Client: What surface of the target does the binder cover?

Consultant: Mostly a face of beta strands and neighboring loops on a PEP-CTERM sorting domain-containing protein from a Planctomycetota bacterium. All structures and binding outcomes here are computed, not measured.

Client: The target sequence is: MGRKSQAWIATAGLVVLLAGVQSAWATTIATFADPTIDTSPIVPLFTVSGGTITGGWTGTGLNLELADPPIPSNPTATMFNDVIFEFAPMIYVGTPTNGVVMGGQFRLYKRDNSQPGNKGAELLRIDFQQAYLTRSAVGADNIFSDNGVVFTAYGVPLDLEEETFAFSFANQKLTPPSGYTATASFTSSAVPEPATLLVLLGGLPLVMVRRR

The starting 76-residue minibinder, our first lead, is: GMILMLGKYKIRVLLAAFPVKGKIQVSLNAMYKDVNGEPVLLSKLVVVDTEEEAEKEMEEFVKEVIEYVKEDMKKE

Predicted complex (target, then binder):
């Protein structure tokens, strides 16, 4: 009874103090991860070298969780097993550990072994115009930068804002002269478009800013 | 996700726990702009056995991010 109740209260209090609406509308859109992060052999998701990021996952074992509990239709996320993760090679400027990715598009497909490339329905697409590449991550946001992040996901409302994603790298293995391969875990966040929610709440936010 | 406010700094924190084969992968990321307007992306990925361990890793990461930003603030 005690510790979980205490932890939730502290978390909710912090969110309320920083941005009173943020906790109600900020949600994880998708998570997935390299299933070999702590196994042998390790099979990386990414190769970073020569001004280019390549990679993907076409084997089994990569599982995608779409839409975390804040989406009203289901308190549990939908899990898709053995998805295909694919993207066209992306260009970066700078170094393999401190660079800017000049745009890209990630796609995840439901596995359908009767189709070319085992690719069935598209479950998630992530478009972006710029992302940041570090030693330990590649990520982008629409909050602090105009990175052009757009999520298109099965069963998730299209009217999102503050789209943010990151791949956290692990098991980086150097490839001469200065590149590396990495396993990774994907996280994401977005909020519903405020205008829709504010109108439904009876206009309070439209007025209060000036009067308070 | 969550947003932290430390002085003028606004930090977007992405925390996720993802079960894989009886383990939990905990992906921890934070993004902000430093005093020079340069983007900063902090990241950590750990594998744990329990939800309690995952919650502790998330709490510790938030503390680490706050300390990192505070060190940046000293450079102003």
């Amino acid at each position: 009874m005690g510790r979980k109740s205490q932890a939730w209260i502290a978390t909710a209090g912090l969110v309320v103090l920083l941005a009173g609406v943020q906790s109600a509308w900020a949600t994880t859109i998708a998570t997935f991860a390299d299933p070999t992060i702590d196994t042998s052999p390790i099979v990386p998701l990414f190769t970073v070298s020569g001004g280019t990021i390549t990679g993907g996952w076409t084997g089994t074992g990569l599982n995608l969780e779409l839409a975390d509990p804040p989406i009203p239709s289901n308190p549990t996320a939908t899990m898709f097993n053995d998805v295909i993760f694919e993207f066209a090679p992306m260009i970066y400027v700078g170094t393999p550990t401190n660079g800017v990715v000049m745009g890209g598009q990630f796609r995840l497909y439901k596995r359908d072994n009767s189709q070319p490339g085992n690719k069935g329905a598209e479950l998630l697409r992530i478009d972006f115009q710029q992302a940041y590449l570090t030693r330990s991550a590649v990520g982008a946001d629409n909050i602090f930068s105009d990175n052009g992040v757009v999520f298109t996901a099965y069963g998730v409302p299209l009217d999102l804002e503050e789209e943010t994603f990151a791949f956290s790298f692990a098991n980086q293995k150097l490839t001469p002269p200065s590149g590396y391969t990495a396993t990774a875990s994907f996280t994401s966040s977005a909020v519903p478009e405020p205008a829709t929610l504010l109108v439904l709440l009876g206009g309070l936010p439209l007025v209060m800013v000036r009067r308070r | 996700g969550m947003i932290l406010m430390l002085g003028k700094y606004k930090i977007r924190v992405l925390l996720a726990a993802f079960p894989v084969k009886g383990k939990i992968q905990v992906s921890l990321n934070a993004m902000y702009k430093d005093v020079n307007g340069e983007p900063v992306l902090l990241s950590k990925l750990v594998v744990v056995d329990t939800e309690e361990e995952a919650e502790k890793e998330m709490e510790e990461f938030v503390k680490e991010v706050i300390e990192y930003v505070k060190e940046d603030m000293k450079k102003e």

What would you expect from L14V+N29L?

Consultant: Expect much weaker binding. Binder L14 rests against target T164, F165 and T187 to S189, while binder N29 hydrogen-bonds to target S168 and T187. Valine has less reach and leucine cannot make those bonds, but the variant has no reliable placement to confirm either explanation.

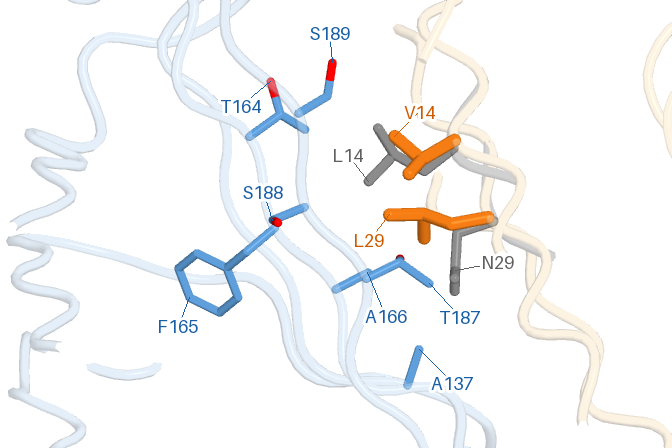
L14V+N29L laid onto the starting pose near target T164, A166 and T187, with old side chains gray, new ones orange and target residues blue. Only one of the repeated predictions is pictured each time, with dashes for its possible hydrogen bonds; the description keeps to bonds found in a majority of the models.

Client: Is F18Y+L41D a downgrade or an upgrade?

Consultant: A predicted downgrade. Tyrosine adds hydrogen bonds to the target backbone but loses target N63 and M79. Aspartate only grazes the target patch of T134, A137 and V138 that leucine covers, probably a poor place for charge.

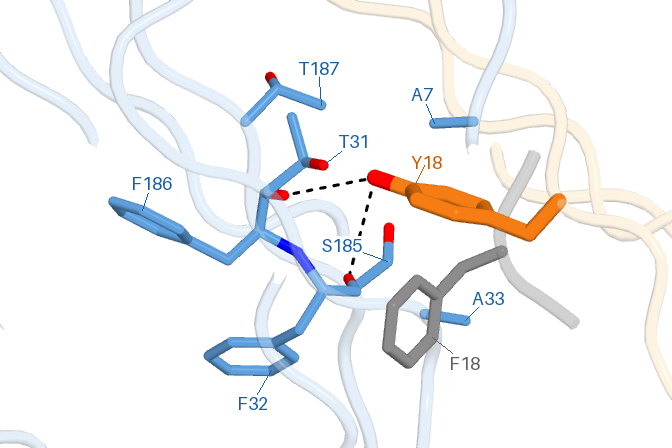
F18Y near target T31, F32 and F186.

Client: Does F18L+S43H lose or gain affinity?

Consultant: It loses predicted affinity. The smaller leucine gives up target N63 and M79, while histidine keeps a hydrogen bond to target S136 but drops serine's bond to S168. Either could be responsible.

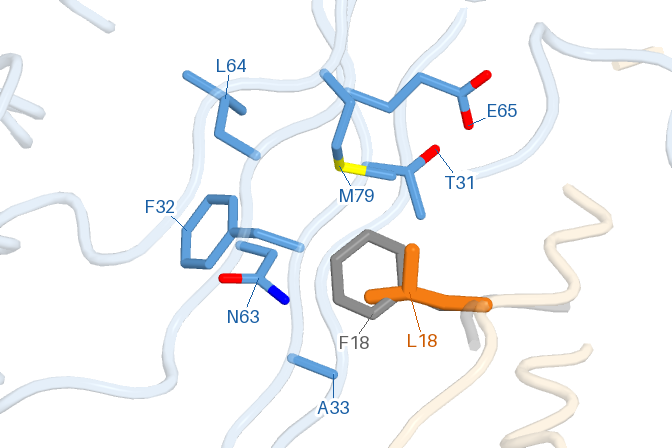
F18L near target F32, N63 and M79.

Client: How does M5R+S43G alter the interaction?

Consultant: The modelled interaction is enhanced, making this the current lead. Arginine merely brushes target V21 and Q22. Glycine bonds to target S136 through its backbone, and binder L28 gains a backbone hydrogen bond to target S168. Removing a side chain may let the strands settle closer.

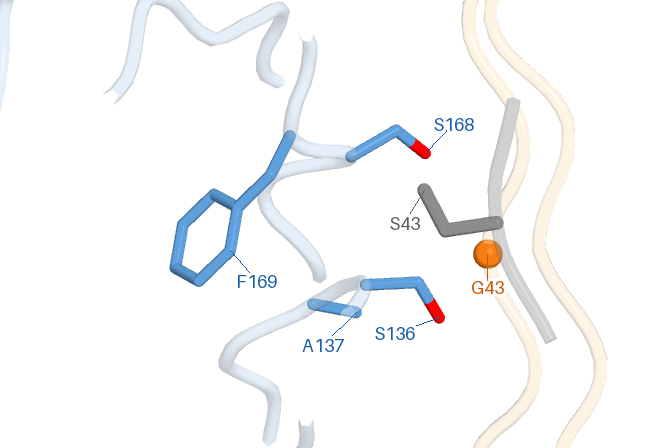
S43G near target S136 and S168.

Client: What should I expect from L28R+M31N?

Consultant: Expect weaker binding than the current lead. Binder position 28 loses that backbone bond. Asparagine hydrogen-bonds to target D141 but gives up methionine's packing against G139, A140 and T164, possibly a poor trade.

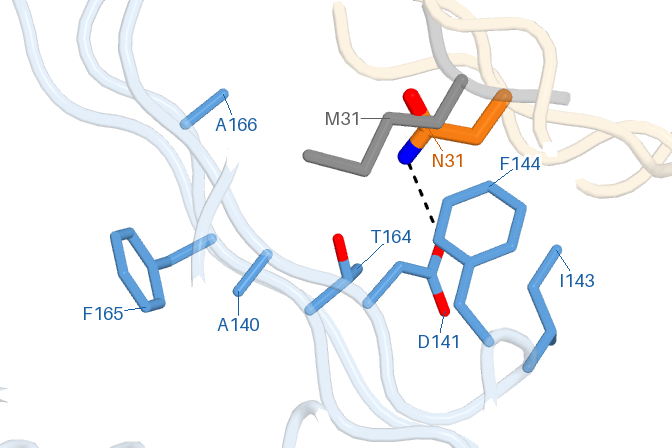
M31N near target D141, F144 and T164.

Client: Is L4D+E59Y a step down or up?

Consultant: A large predicted step down. Binder L4 loses target S23, binder E59 loses the target's L14, and neither replacement finds a steady partner. The binder also shifts, pulling its K10 off target I143, F144 and E162.

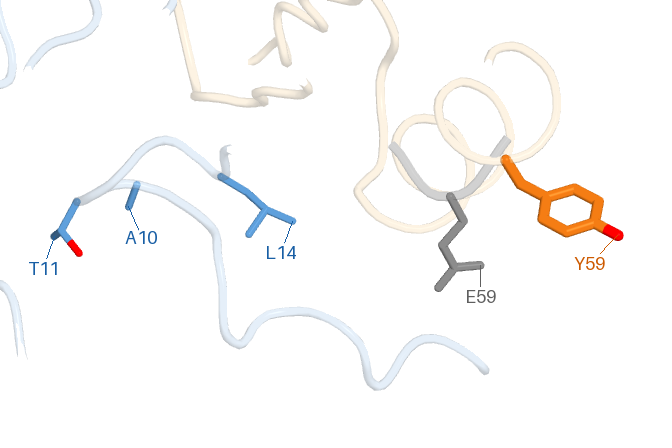
E59Y near target T11 and L14.

Client: Does affinity fall or rise with L6F+L14I+L28I?

Consultant: It is predicted to fall. Binder position 6 loses target V21 and position 14 loses target F165, while position 28 keeps its backbone bond. All three remain hydrophobic, so shape appears to matter.

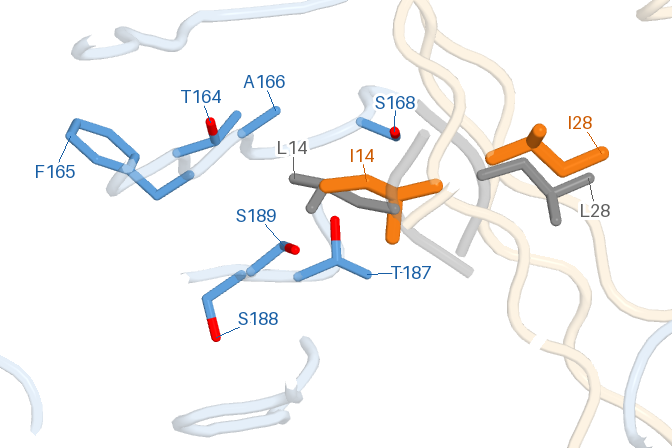
L14I+L28I near target F165, S168 and T187.

Client: State what M31V+G43N+K74D does to the interaction.

Consultant: It is greatly diminished in the prediction. Valine keeps only target D141 and F144 of methionine's partners. Asparagine bonds to target S136, but binder L28 loses its bond to target S168, perhaps through crowding. Binder position 74 has no lasting contact either way.

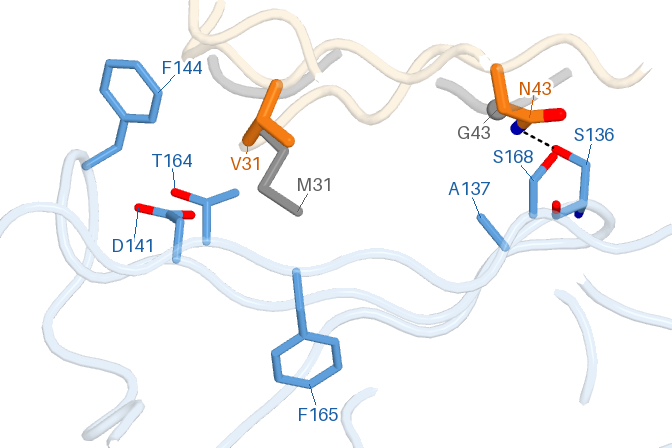
M31V+G43N near target S136, D141 and F144.

Client: What would R5K+E55K do?

Consultant: Expect roughly unchanged binding, so the current lead stays. Binder K5 bonds to target Q22 backbone to backbone, which needs no particular side chain. Binder K55 only skims target G13 and L14.

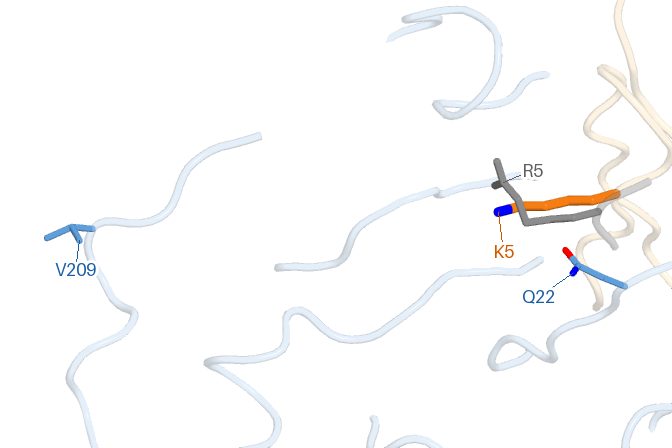
R5K near target Q22.

Client: Should R5M+F18Y count as a downgrade?

Consultant: No, a predicted lateral move, and it is not kept. Methionine makes the same backbone bond. Tyrosine gives up phenylalanine's packing and just brushes target T31. That tolerance hints that L41D was the costlier partner of F18Y earlier.

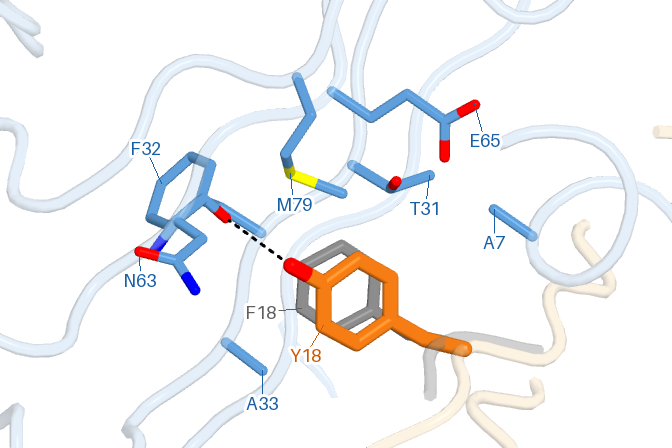
F18Y near target T31, N63 and M79.

Client: Does R12N+Y68K lose or gain affinity?

Consultant: It gains predicted affinity and becomes the current lead. Asparagine keeps arginine's contacts with target I143, F144 and T164 but loses its salt bridge to E162. Binder position 68 stays off the interface. The pose shifts and binder G1 bonds to target S189, though the contacts do not clearly explain the gain.

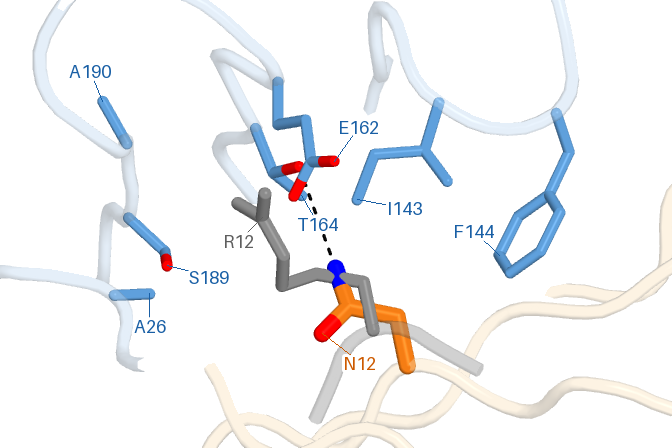
R12N near target I143, E162 and T164.

Client: How does R5Q+V13M+F18N affect the interaction?

Consultant: It is predicted to strengthen, and all three changes carry forward. Asparagine hydrogen-bonds to target T31 and lies against A33, replacing phenylalanine's packing on T31 and M79. Binder Q5 makes faint contact and M13 nothing steady. As the pose shifts, binder M2 and I3 reach target W25 and I143 respectively, so no single change earns the credit.

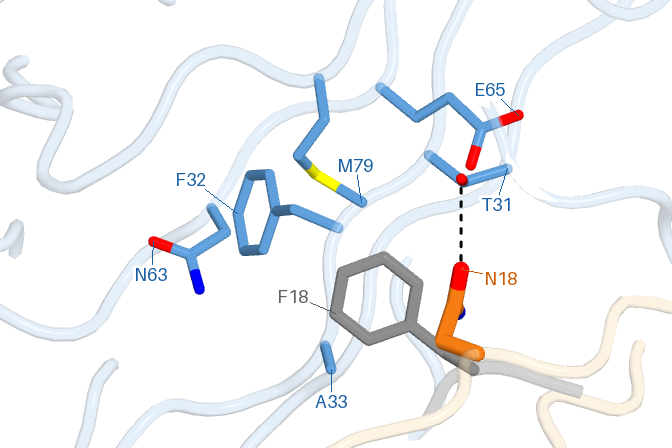
F18N near target T31 and A33.

Client: What do you expect of A17E+N29Q?

Consultant: Expect about the same binding, leaving the current lead in place. Glutamine keeps asparagine's contacts with target A166 and S168 and adds a hydrogen bond to T187 in a shifted pose. Glutamate loses only a marginal touch on target W8.

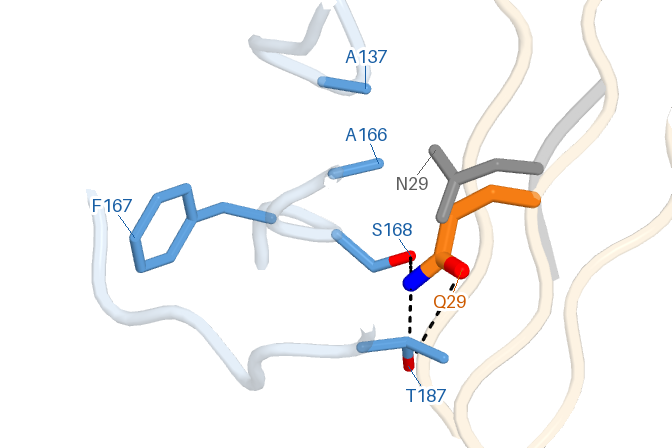
N29Q near target A166, S168 and T187.

Client: Is L14E+L45F an upgrade or a downgrade?

Consultant: A large predicted downgrade. Glutamate loses target T164, and phenylalanine loses target I37, F169 and A184 as the binder moves. Charge at the first site and a rigid ring at the second may both fit worse than leucine.

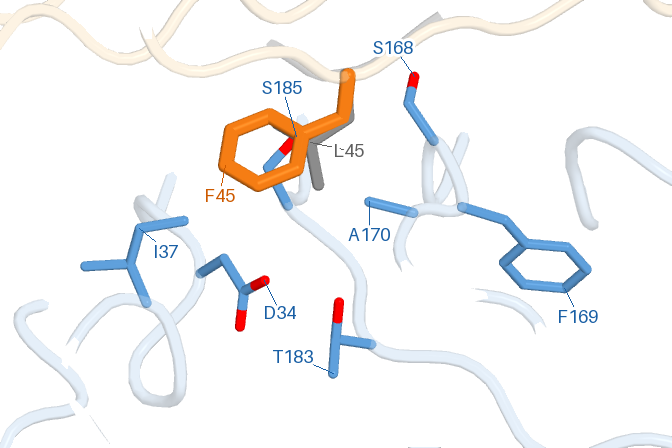
L45F near target I37, F169 and A170.

Client: Which way does affinity go with L28I+L41E?

Consultant: Predicted affinity drops sharply. Glutamate bonds to target G139 but loses Y132 and T134, again suggesting that this patch disfavors an acid. Binder positions 28 and 29 also lose their hydrogen bonds to target S168.

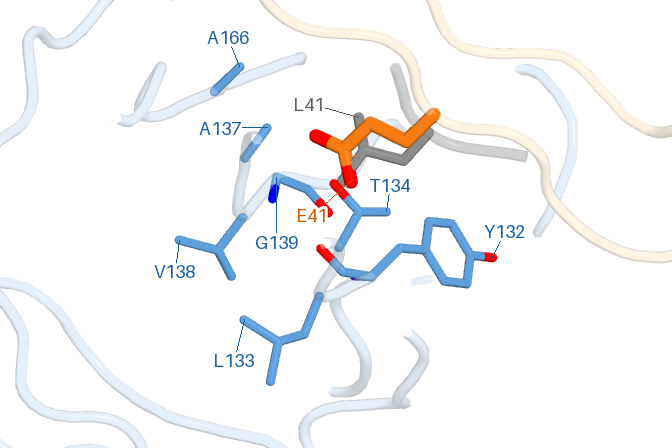
L41E near target Y132, T134 and G139.

Client: State how L41F+L42Q alters the interaction.

Consultant: The modelled interaction is diminished. Phenylalanine keeps leucine's packing and adds target A166, but the backbone bond to T134 disappears, as does binder G1's bond to target S189. Glutamine loses a faint contact with target A137. Extra packing may not repay those losses.

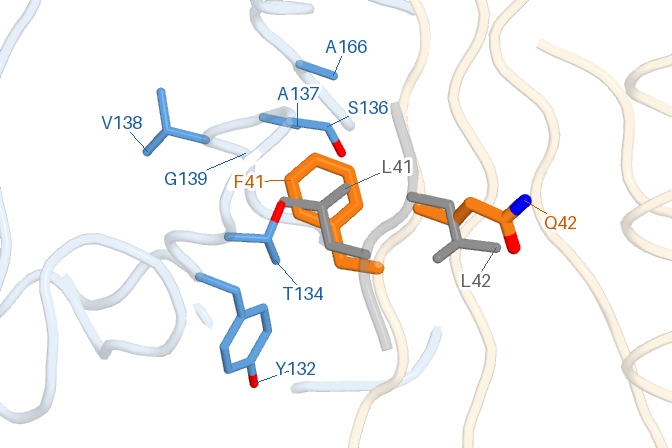
L41F+L42Q near target T134, S136 and A166.

Client: Which design is best overall?

Consultant: The one carrying M5Q+R12N+V13M+F18N+S43G+Y68K, predicted to bind far better than the start, with a confidently modelled interface. Its sequence is: GMILQLGKYKINMLLAANPVKGKIQVSLNAMYKDVNGEPVLLGKLVVVDTEEEAEKEMEEFVKEVIEKVKEDMKKE

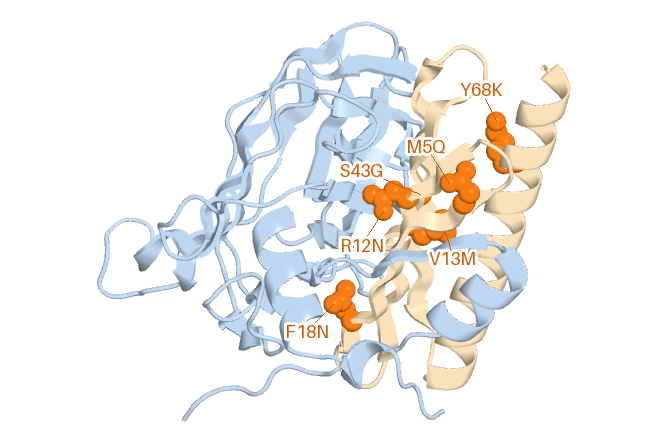
The final complex, with the target pale blue, the binder pale orange and side chains that differ from the start as orange spheres.

Client: What does this target want from a binder?

Consultant: The predictions favor aliphatic side chains along the binder's strands: L14 against target T164 and T187, M31 across target G139 to D141 and F144, L41 on target Y132, T134 and V138, and L45 against target I37 and F169.

Around these, they favor neutral hydrogen-bonding residues on the binder: N12 to target T164, N18 to target T31, and asparagine or glutamine at 29 to target S168. Glycine at binder position 43 appears to suit the close approach to target S136 and S168, while position 5 is permissive.

Variants fare worse with acids at binder positions 14 or 41, beta-branching at 14, shorter side chains at 31, bulk at 43, rings at 41 or 45, or replacements for L28. Since changes always come in combination, each of these preferences is an inference.